# Substitutions in a minibinder against the KH-like domain of Der

The binder covers a surface of the KH-like domain of the *Legionella pneumophila* GTPase Der that is formed by β-strands, an adjoining loop and one side of a helix. The strands present a tyrosine, histidines and several basic side chains to the 67-residue minibinder.

Target sequence: QSFSTPKLTRLLQDISAKHTPPCINGRRIKLRYAHLGGHNPPVIVIHGNQLDALPESYKRYLNNEFIKHLGLVGTPLKIEFKGGQ

Starting binder sequence: GPIPTDNFSSEEMSALLRRFLRPIARLKRRGRREEAKARAAARLGFPLETIRDEFEDFEEEERRRRQ

Modelled complex:
């Protein structure tokens, strides 16, 4: 199953609006856009700033929300993060 | 409809985004820039706020390269 970049990015925006990422060093961690980066298993690539600082609990939240909203229950999903600063 | 970007690599996605952002940086008037950002958002299928954030990052990077 393939997911378009616009769909993934809008979903990312909705997910982050519901529960915003924390601020680190006076700057909020930003999740800017997402796209599909691979299949079998599906890989979602998230681009943003300060993503190296995301707490593991927030990464779990993202994973659970993507699985739920994309109908991937029972399918392994991998999320990759691009953007350390 | 939006440009299909399914299965783009991270590098392909970044390159495409820069192709839209670079011409916007050449525009002198804020109103013209905002209109161009809206067109880029529609062409890429991104929320406008995503394009605004990416444009700010693009301009920051360009400033660093010139110095």
């Amino acid at each position: 199953q393939s997911f378009s970049t616009p769909k993934l990015t809008r979903l990312l925006q909705d997910i982050s609006a519901k529960h915003t990422p924390p601020c680190i060093n006076g700057r909020r961690i930003k999740l800017r856009y997402a796209h599909l980066g691979g299949h079998n298993p599906p890989v979602i690539v998230i681009h943003g700033n300060q993503l190296d600082a995301l707490p593991e609990s927030y990464k779990r939240y993202l994973n659970n929300e993507f699985i739920k909203h994309l109908g991937l229950v029972g399918t392994p999903l991998k999320i990759e993060f691009k953007g350390g600063q | 409809g939006p440009i299909p970007t399914d299965n783009f690599s991270s590098e392909e996605m970044s390159a495409l985004l820069r192709r839209f952002l670079r011409p916007i940086a050449r525009l002198k008037r804020r109103g013209r820039r905002e209109e161009a950002k809206a067109r880029a958002a529609a062409r890429l299928g991104f929320p406008l706020e995503t394009i605004r954030d990416e444009f700010e990052d693009f301009e920051e990077e360009e400033r660093r390269r010139r110095q």

All structures are models, and whether a substitution strengthens, weakens or maintains binding is decided by computation, without measurement. Each step is made on the current lead, the best design up to that point, and is compared with it.

## The binder's loops and first helix

Step 1 combines Pro2 to Leu in the binder's N-terminal loop with Met13 to Arg in its first helix, and scores below the starting design. Originally, Pro2 rests against target Pro6, and Met13 lies on target Tyr33 and His35. The variant cannot be placed reliably on the target, so its contacts are unknown. A charged arginine may be a poor replacement for a nonpolar methionine against those rings, but the effects of the two substitutions cannot be separated.

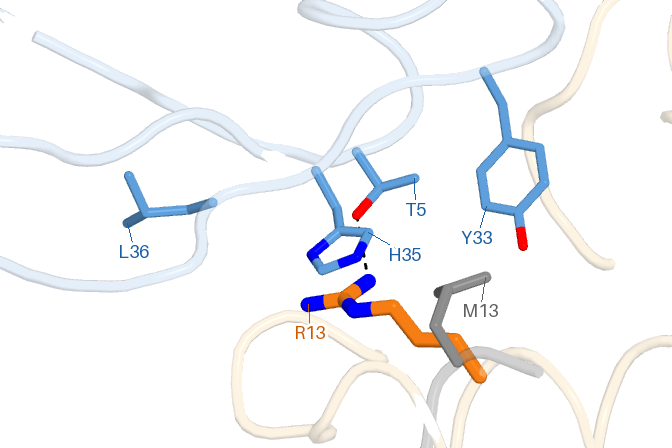
Met13 to Arg near target Thr5, Tyr33, His35 and Leu36, with the old side chain in gray, the new one in orange and target residues in blue. The close-ups each come from a single predicted structure, whose polar contacts are dashed; the text follows the consensus of the predictions, so the two can differ.

In step 2, Gly45 to Leu, in the loop between the second and third helices, decreases predicted affinity. The glycine only grazes target Pro6 and Arg10, and the leucine variant has no dependable modelled position. The loop may need the small size or backbone freedom of glycine, although no new contacts are available to confirm this.

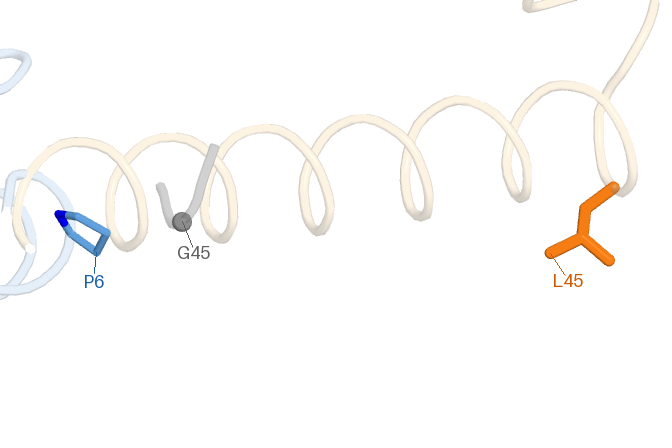
Gly45 to Leu beside target Pro6, with the variant superimposed on the earlier design's pose.

Step 3, Asn7 to Gly in the N-terminal loop, gives a predicted gain. Asparagine lies against target His39 and hydrogen-bonds to it, whereas glycine forms a backbone-to-backbone hydrogen bond with target Leu36. Glycine can adopt conformations that are strained for other residues, which probably lets the loop pair with the target strand. A salt bridge between binder Asp53 and target Lys30 is lost, yet this variant becomes the current lead.

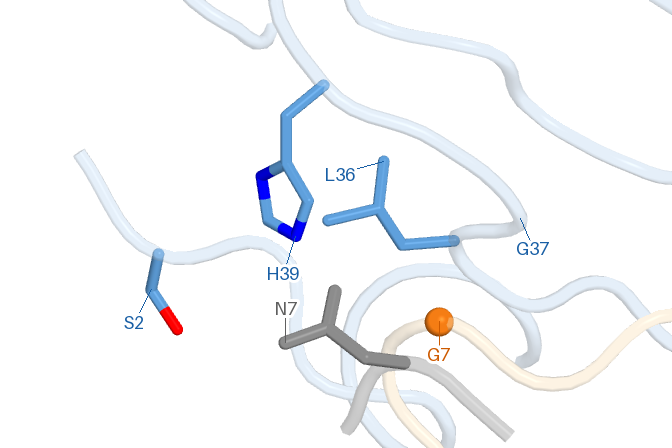
Asn7 to Gly with target Ser2, Leu36, Gly37 and His39.

## The acidic third helix and the contacting loops

Step 4 changes Glu61 to Asn in the third helix and comes out behind in the prediction. Neither residue keeps a steady contact with the target. Elsewhere, binder Asp53 regains its salt bridge with target Lys30 and ceases to lie against target Arg32. These contacts do not clearly explain the loss, although removing negative charge near a basic surface could contribute.

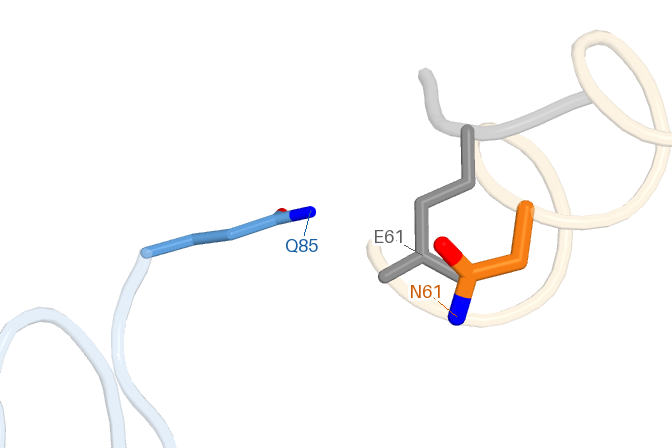
Glu61 to Asn with target Gln85.

Asp57 to Ile, one turn earlier in the same helix, is predicted to be deleterious in step 5. Aspartate forms a salt bridge with target Arg32 and a hydrogen bond with target Asn49, while isoleucine merely leans on Arg32. Binder Met13 and Thr50 also lose their packing against target Tyr33, as does binder Asp53 against Arg32. Nonpolar contact appears to be an inadequate replacement for charge pairing here.

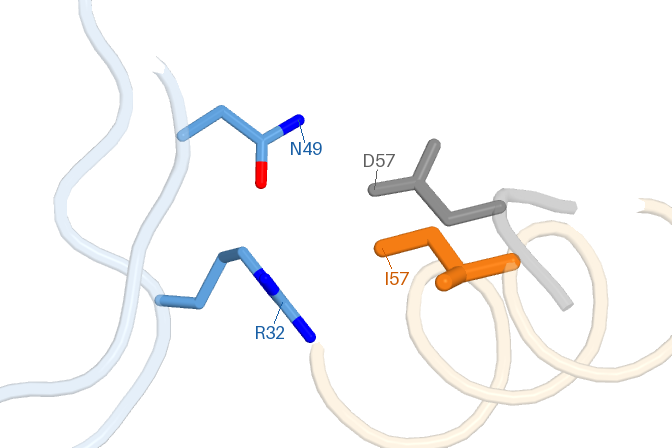
Asp57 to Ile beside target Arg32 and Asn49.

Step 6 returns to the N-terminal loop with Gly7 to Thr, and predicted affinity decreases sharply. The backbone hydrogen bond with target Leu36 disappears, and threonine makes no lasting contact of its own. New contacts from binder Asp6 to target Ser4 and from binder Asp53 to target Lys30 do not compensate. Both asparagine and threonine rank behind glycine, which suggests that backbone geometry matters more than side-chain contact at this position.

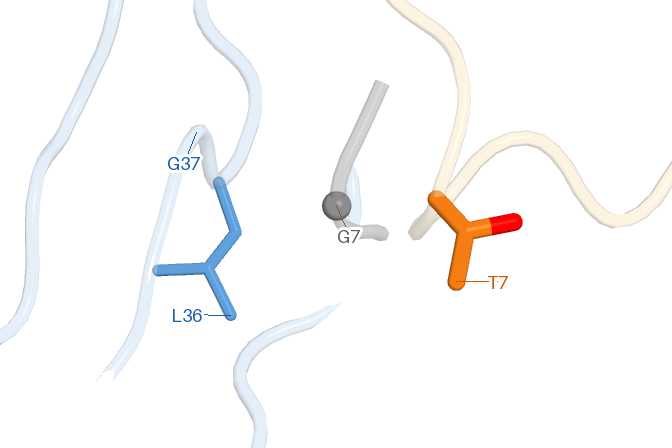
Gly7 to Thr next to target Leu36 and Gly37.

Step 7 pairs Gly45 to Pro in the interhelical loop with Asp53 to Gln in the third helix, and scores far below the current lead. Before the change, Gly45 brushes target Pro6, while Asp53 lies against target Arg32 and makes a backbone hydrogen bond to it. No reliable arrangement emerges for the variant. Proline restricts the backbone and glutamine removes a charge, so either could be responsible. The result is compatible with the preference for glycine suggested by step 2.

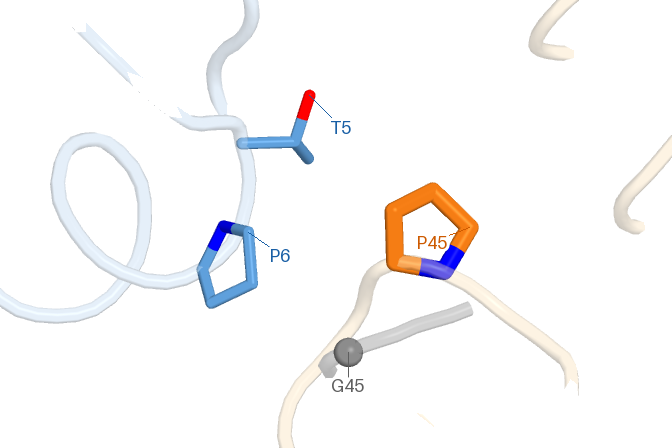
Gly45 to Pro near target Thr5 and Pro6.

In step 8, Glu54 to Met and Asp57 to His, both in the third helix, produce a large predicted loss. In the current lead, both acids form salt bridges with target Arg32. Glu54 also rests on target Arg32 and Tyr33, and Asp57 hydrogen-bonds to target Asn49. The variant's placement is uncertain. Removing the carboxylates around the arginine is a plausible cause, although the share of each substitution is unknown.

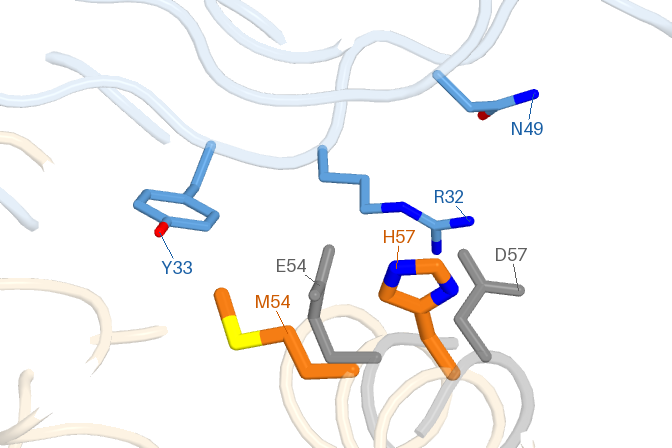
Glu54 to Met and Asp57 to His with target Arg32, Tyr33 and Asn49.

## The N-terminal loop and the entry to the first helix

Step 9, Asp6 to Phe in the N-terminal loop, comes out far behind in the prediction. Aspartate makes only glancing contact with target Phe3, Ser4, Thr5 and Leu36, whereas phenylalanine settles against Phe3 and Ser4. Binder Asp53 gains packing and a salt bridge with target Lys30, and binder Asp57 loses its hydrogen bond to target Asn49. The bulky ring may disturb how the loop sits, but the contacts alone do not account for so large a loss.

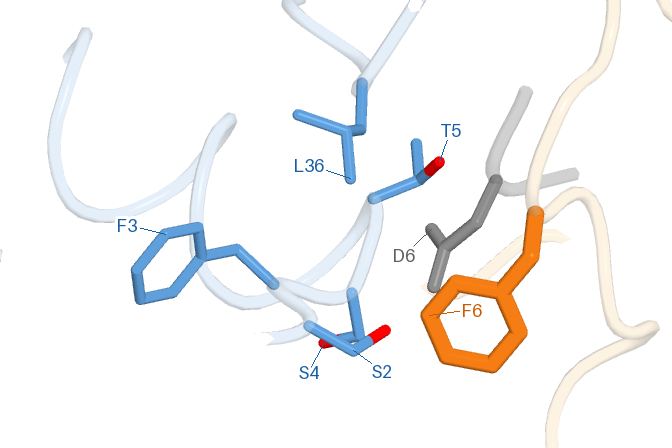
Asp6 to Phe among target Ser2, Phe3, Ser4, Thr5 and Leu36.

Ser9 to Thr, just before the first helix, is predicted to be neutral in step 10. Both residues only skim target His35, so the added methyl group seems to have little to act on. The salt bridge from binder Asp53 to target Lys30 reappears without evident benefit, and the current lead keeps Ser9.

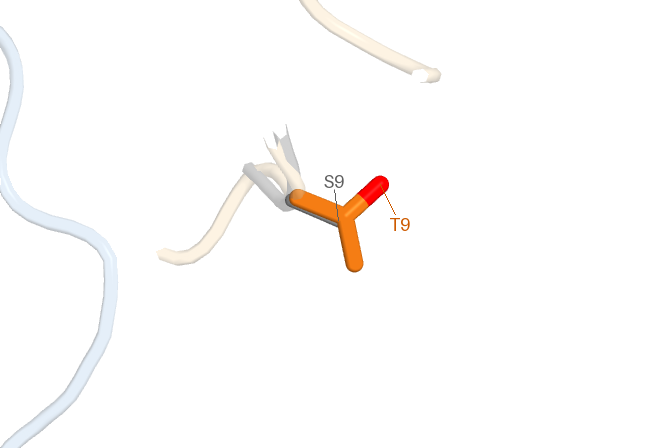
Ser9 to Thr, with no target residue near enough to be drawn.

With Thr5 to Asn in the N-terminal loop, step 11 scores far below the current lead. Binder Thr5 hydrogen-bonds to the target's own Thr5, in the target helix, and the asparagine variant yields no trustworthy model of the complex. Asparagine is also polar, but it differs in reach and lacks a β-branch. The position may therefore depend on the particular shape and hydroxyl placement of threonine.

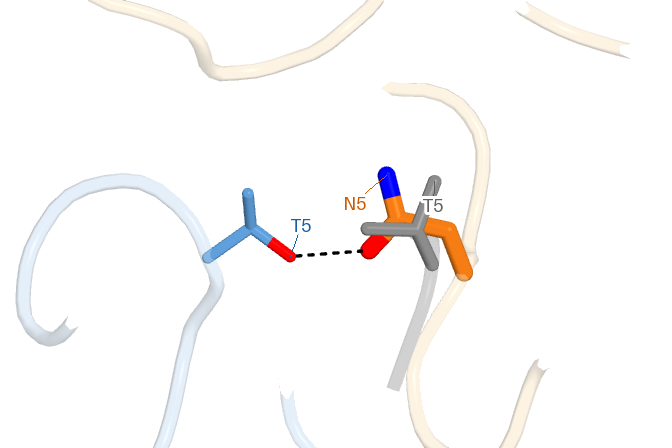
Binder Thr5 to Asn opposite target Thr5.

Step 12 changes Ser10 to Ala at the start of the first helix, and predicted affinity increases. Both residues sit against target Lys82, and binder Asp6 gains a hydrogen bond to target Ser2. Alanine generally favors helices and carries no hydroxyl that must shed water on binding, so it may better suit the aliphatic part of the lysine. Ala10 joins Gly7 in the current lead.

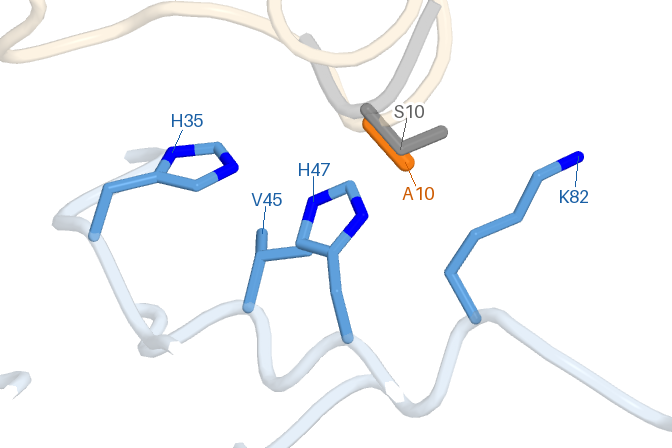
Ser10 to Ala with target His35, Val45, His47 and Lys82.

## Around target Arg32 and Tyr33

In step 13, Glu54 to Asp in the third helix brings a large predicted loss. Glutamate pairs with target Arg32 while lying against target Tyr33. Aspartate keeps the salt bridge and rests on Arg32, but no longer reaches the tyrosine. The hydrogen bond from binder Asp6 to target Ser2 and the contact of binder Pro47 with target Thr9 are also lost. Since the charge is unchanged, the extra methylene of glutamate appears to matter, probably by letting it engage the arginine and tyrosine together.

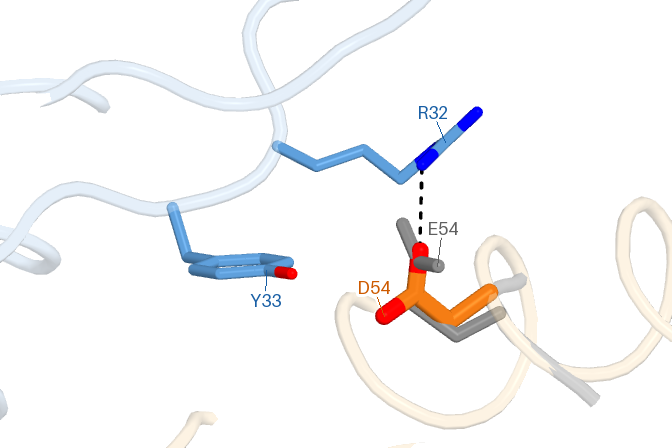
Glu54 to Asp beside target Arg32 and Tyr33.

Step 14, Phe46 to Leu in the interhelical loop, comes out ahead in the prediction. Phenylalanine touches target Thr5, Thr9 and Tyr33, while leucine retains only the contact with Tyr33. Binder Thr50 also loses its hydrogen bond to target Gln13. These losses offer no direct explanation for the gain, but a smaller hydrophobic side chain may fit more easily between the target's helix and strands. Leu46 is carried forward.

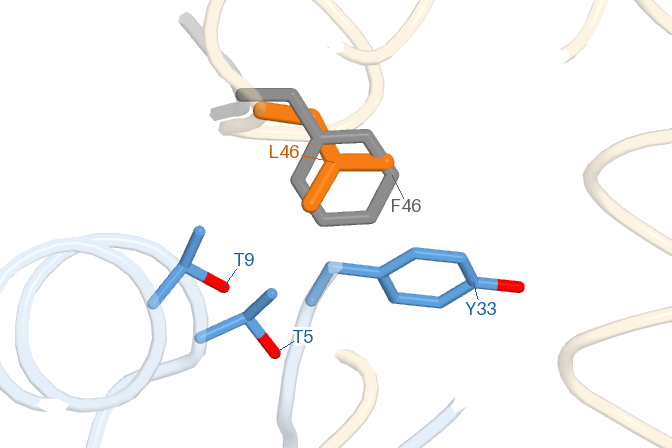
Phe46 to Leu with target Thr5, Thr9 and Tyr33.

Step 15 combines Pro4 to Asn in the N-terminal loop with Thr50 to Ala in the third helix, and is predicted to be beneficial. Position 4 has no persistent target contact in either form. At position 50, threonine lies against target Tyr33 and alanine against target Arg32, while binder Asp53 regains its salt bridge with target Lys30. Alanine may stabilize the helix or let it sit closer, but an effect of Asn4 on the loop cannot be excluded. Both substitutions enter the current lead.

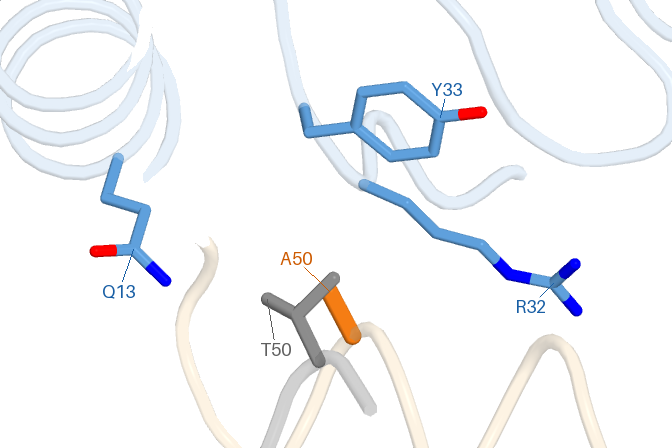
Thr50 to Ala near target Gln13, Arg32 and Tyr33.

## The flank bearing target His39 and His47

Step 16 introduces Asp6 to Glu in the N-terminal loop and Ala42 to Glu in the second helix, and scores about level with the current lead. Asp6, which by now hydrogen-bonds to target His39, gives way to a glutamate lying against target Ser2, Leu36 and His39. Binder Phe8 gains a backbone hydrogen bond to target His35, and position 42 has no stable contact before or after. The changes may offset one another, and neither substitution is retained.

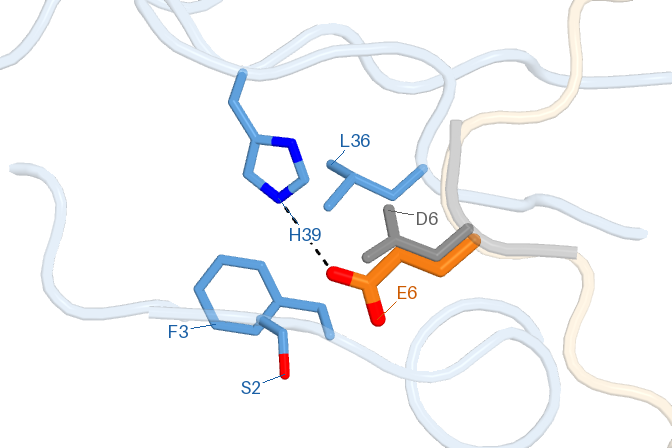
Asp6 to Glu with target Ser2, Phe3, Leu36 and His39.

In step 17, Ser14 to Leu in the first helix leaves predicted affinity essentially unchanged. Serine scarcely reaches target His47 and Lys82, whereas leucine rests against both. However, binder Leu17 loses its contact with target Tyr33, so packing gained at one site may be paid for at the next. The current lead keeps Ser14.

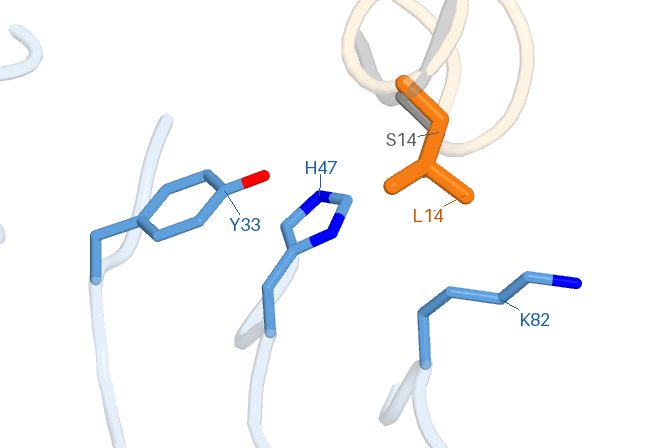
Ser14 to Leu near target Tyr33, His47 and Lys82.

## The interface as a whole

The best design is the one from step 15, which scores far above the starting design. It carries Pro4 to Asn, Asn7 to Gly, Ser10 to Ala, Phe46 to Leu and Thr50 to Ala.

Final binder sequence: GPINTDGFSAEEMSALLRRFLRPIARLKRRGRREEAKARAAARLGLPLEAIRDEFEDFEEEERRRRQ

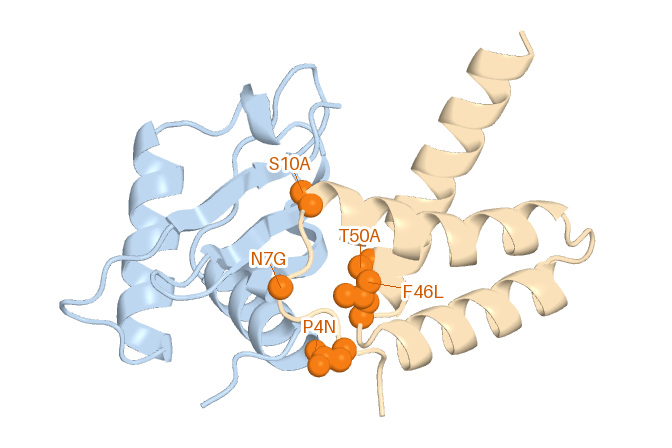
The final complex, with the target in pale blue, the binder in pale orange and the side chains that differ from the start as orange spheres.

The predictions favor a binder that surrounds target Tyr33 with nonpolar side chains and meets target Arg32 with acids. Binder Met13, Leu17 and Leu46 cover the tyrosine, with leucine preferred to phenylalanine at position 46, and binder Pro47 rests on target Thr9. Binder Glu54 and Asp57 pair with the arginine, and position 54 appears to need the length of glutamate. The salt bridge from binder Asp53 to target Lys30 is a poor guide, since it accompanies predicted gains and losses alike.

In the binder's N-terminal loop, the predictions favor Thr5 for its hydrogen bond to target Thr5, an acid at position 6 near target His39, and Gly7 for backbone pairing with target Leu36. Alanine suits position 10 against target Lys82. It also fits position 50 against target Arg32, although that substitution is tested only together with Asn4.

The predictions argue against removing the acids at binder positions 54, 57 and 61, replacing Gly7 or Gly45, and placing asparagine at position 5 or phenylalanine at position 6. Extra hydrophobic bulk at positions 6 and 14 adds contact without increasing predicted affinity, so the modelled preference is for close fit and well-placed charge over larger side chains.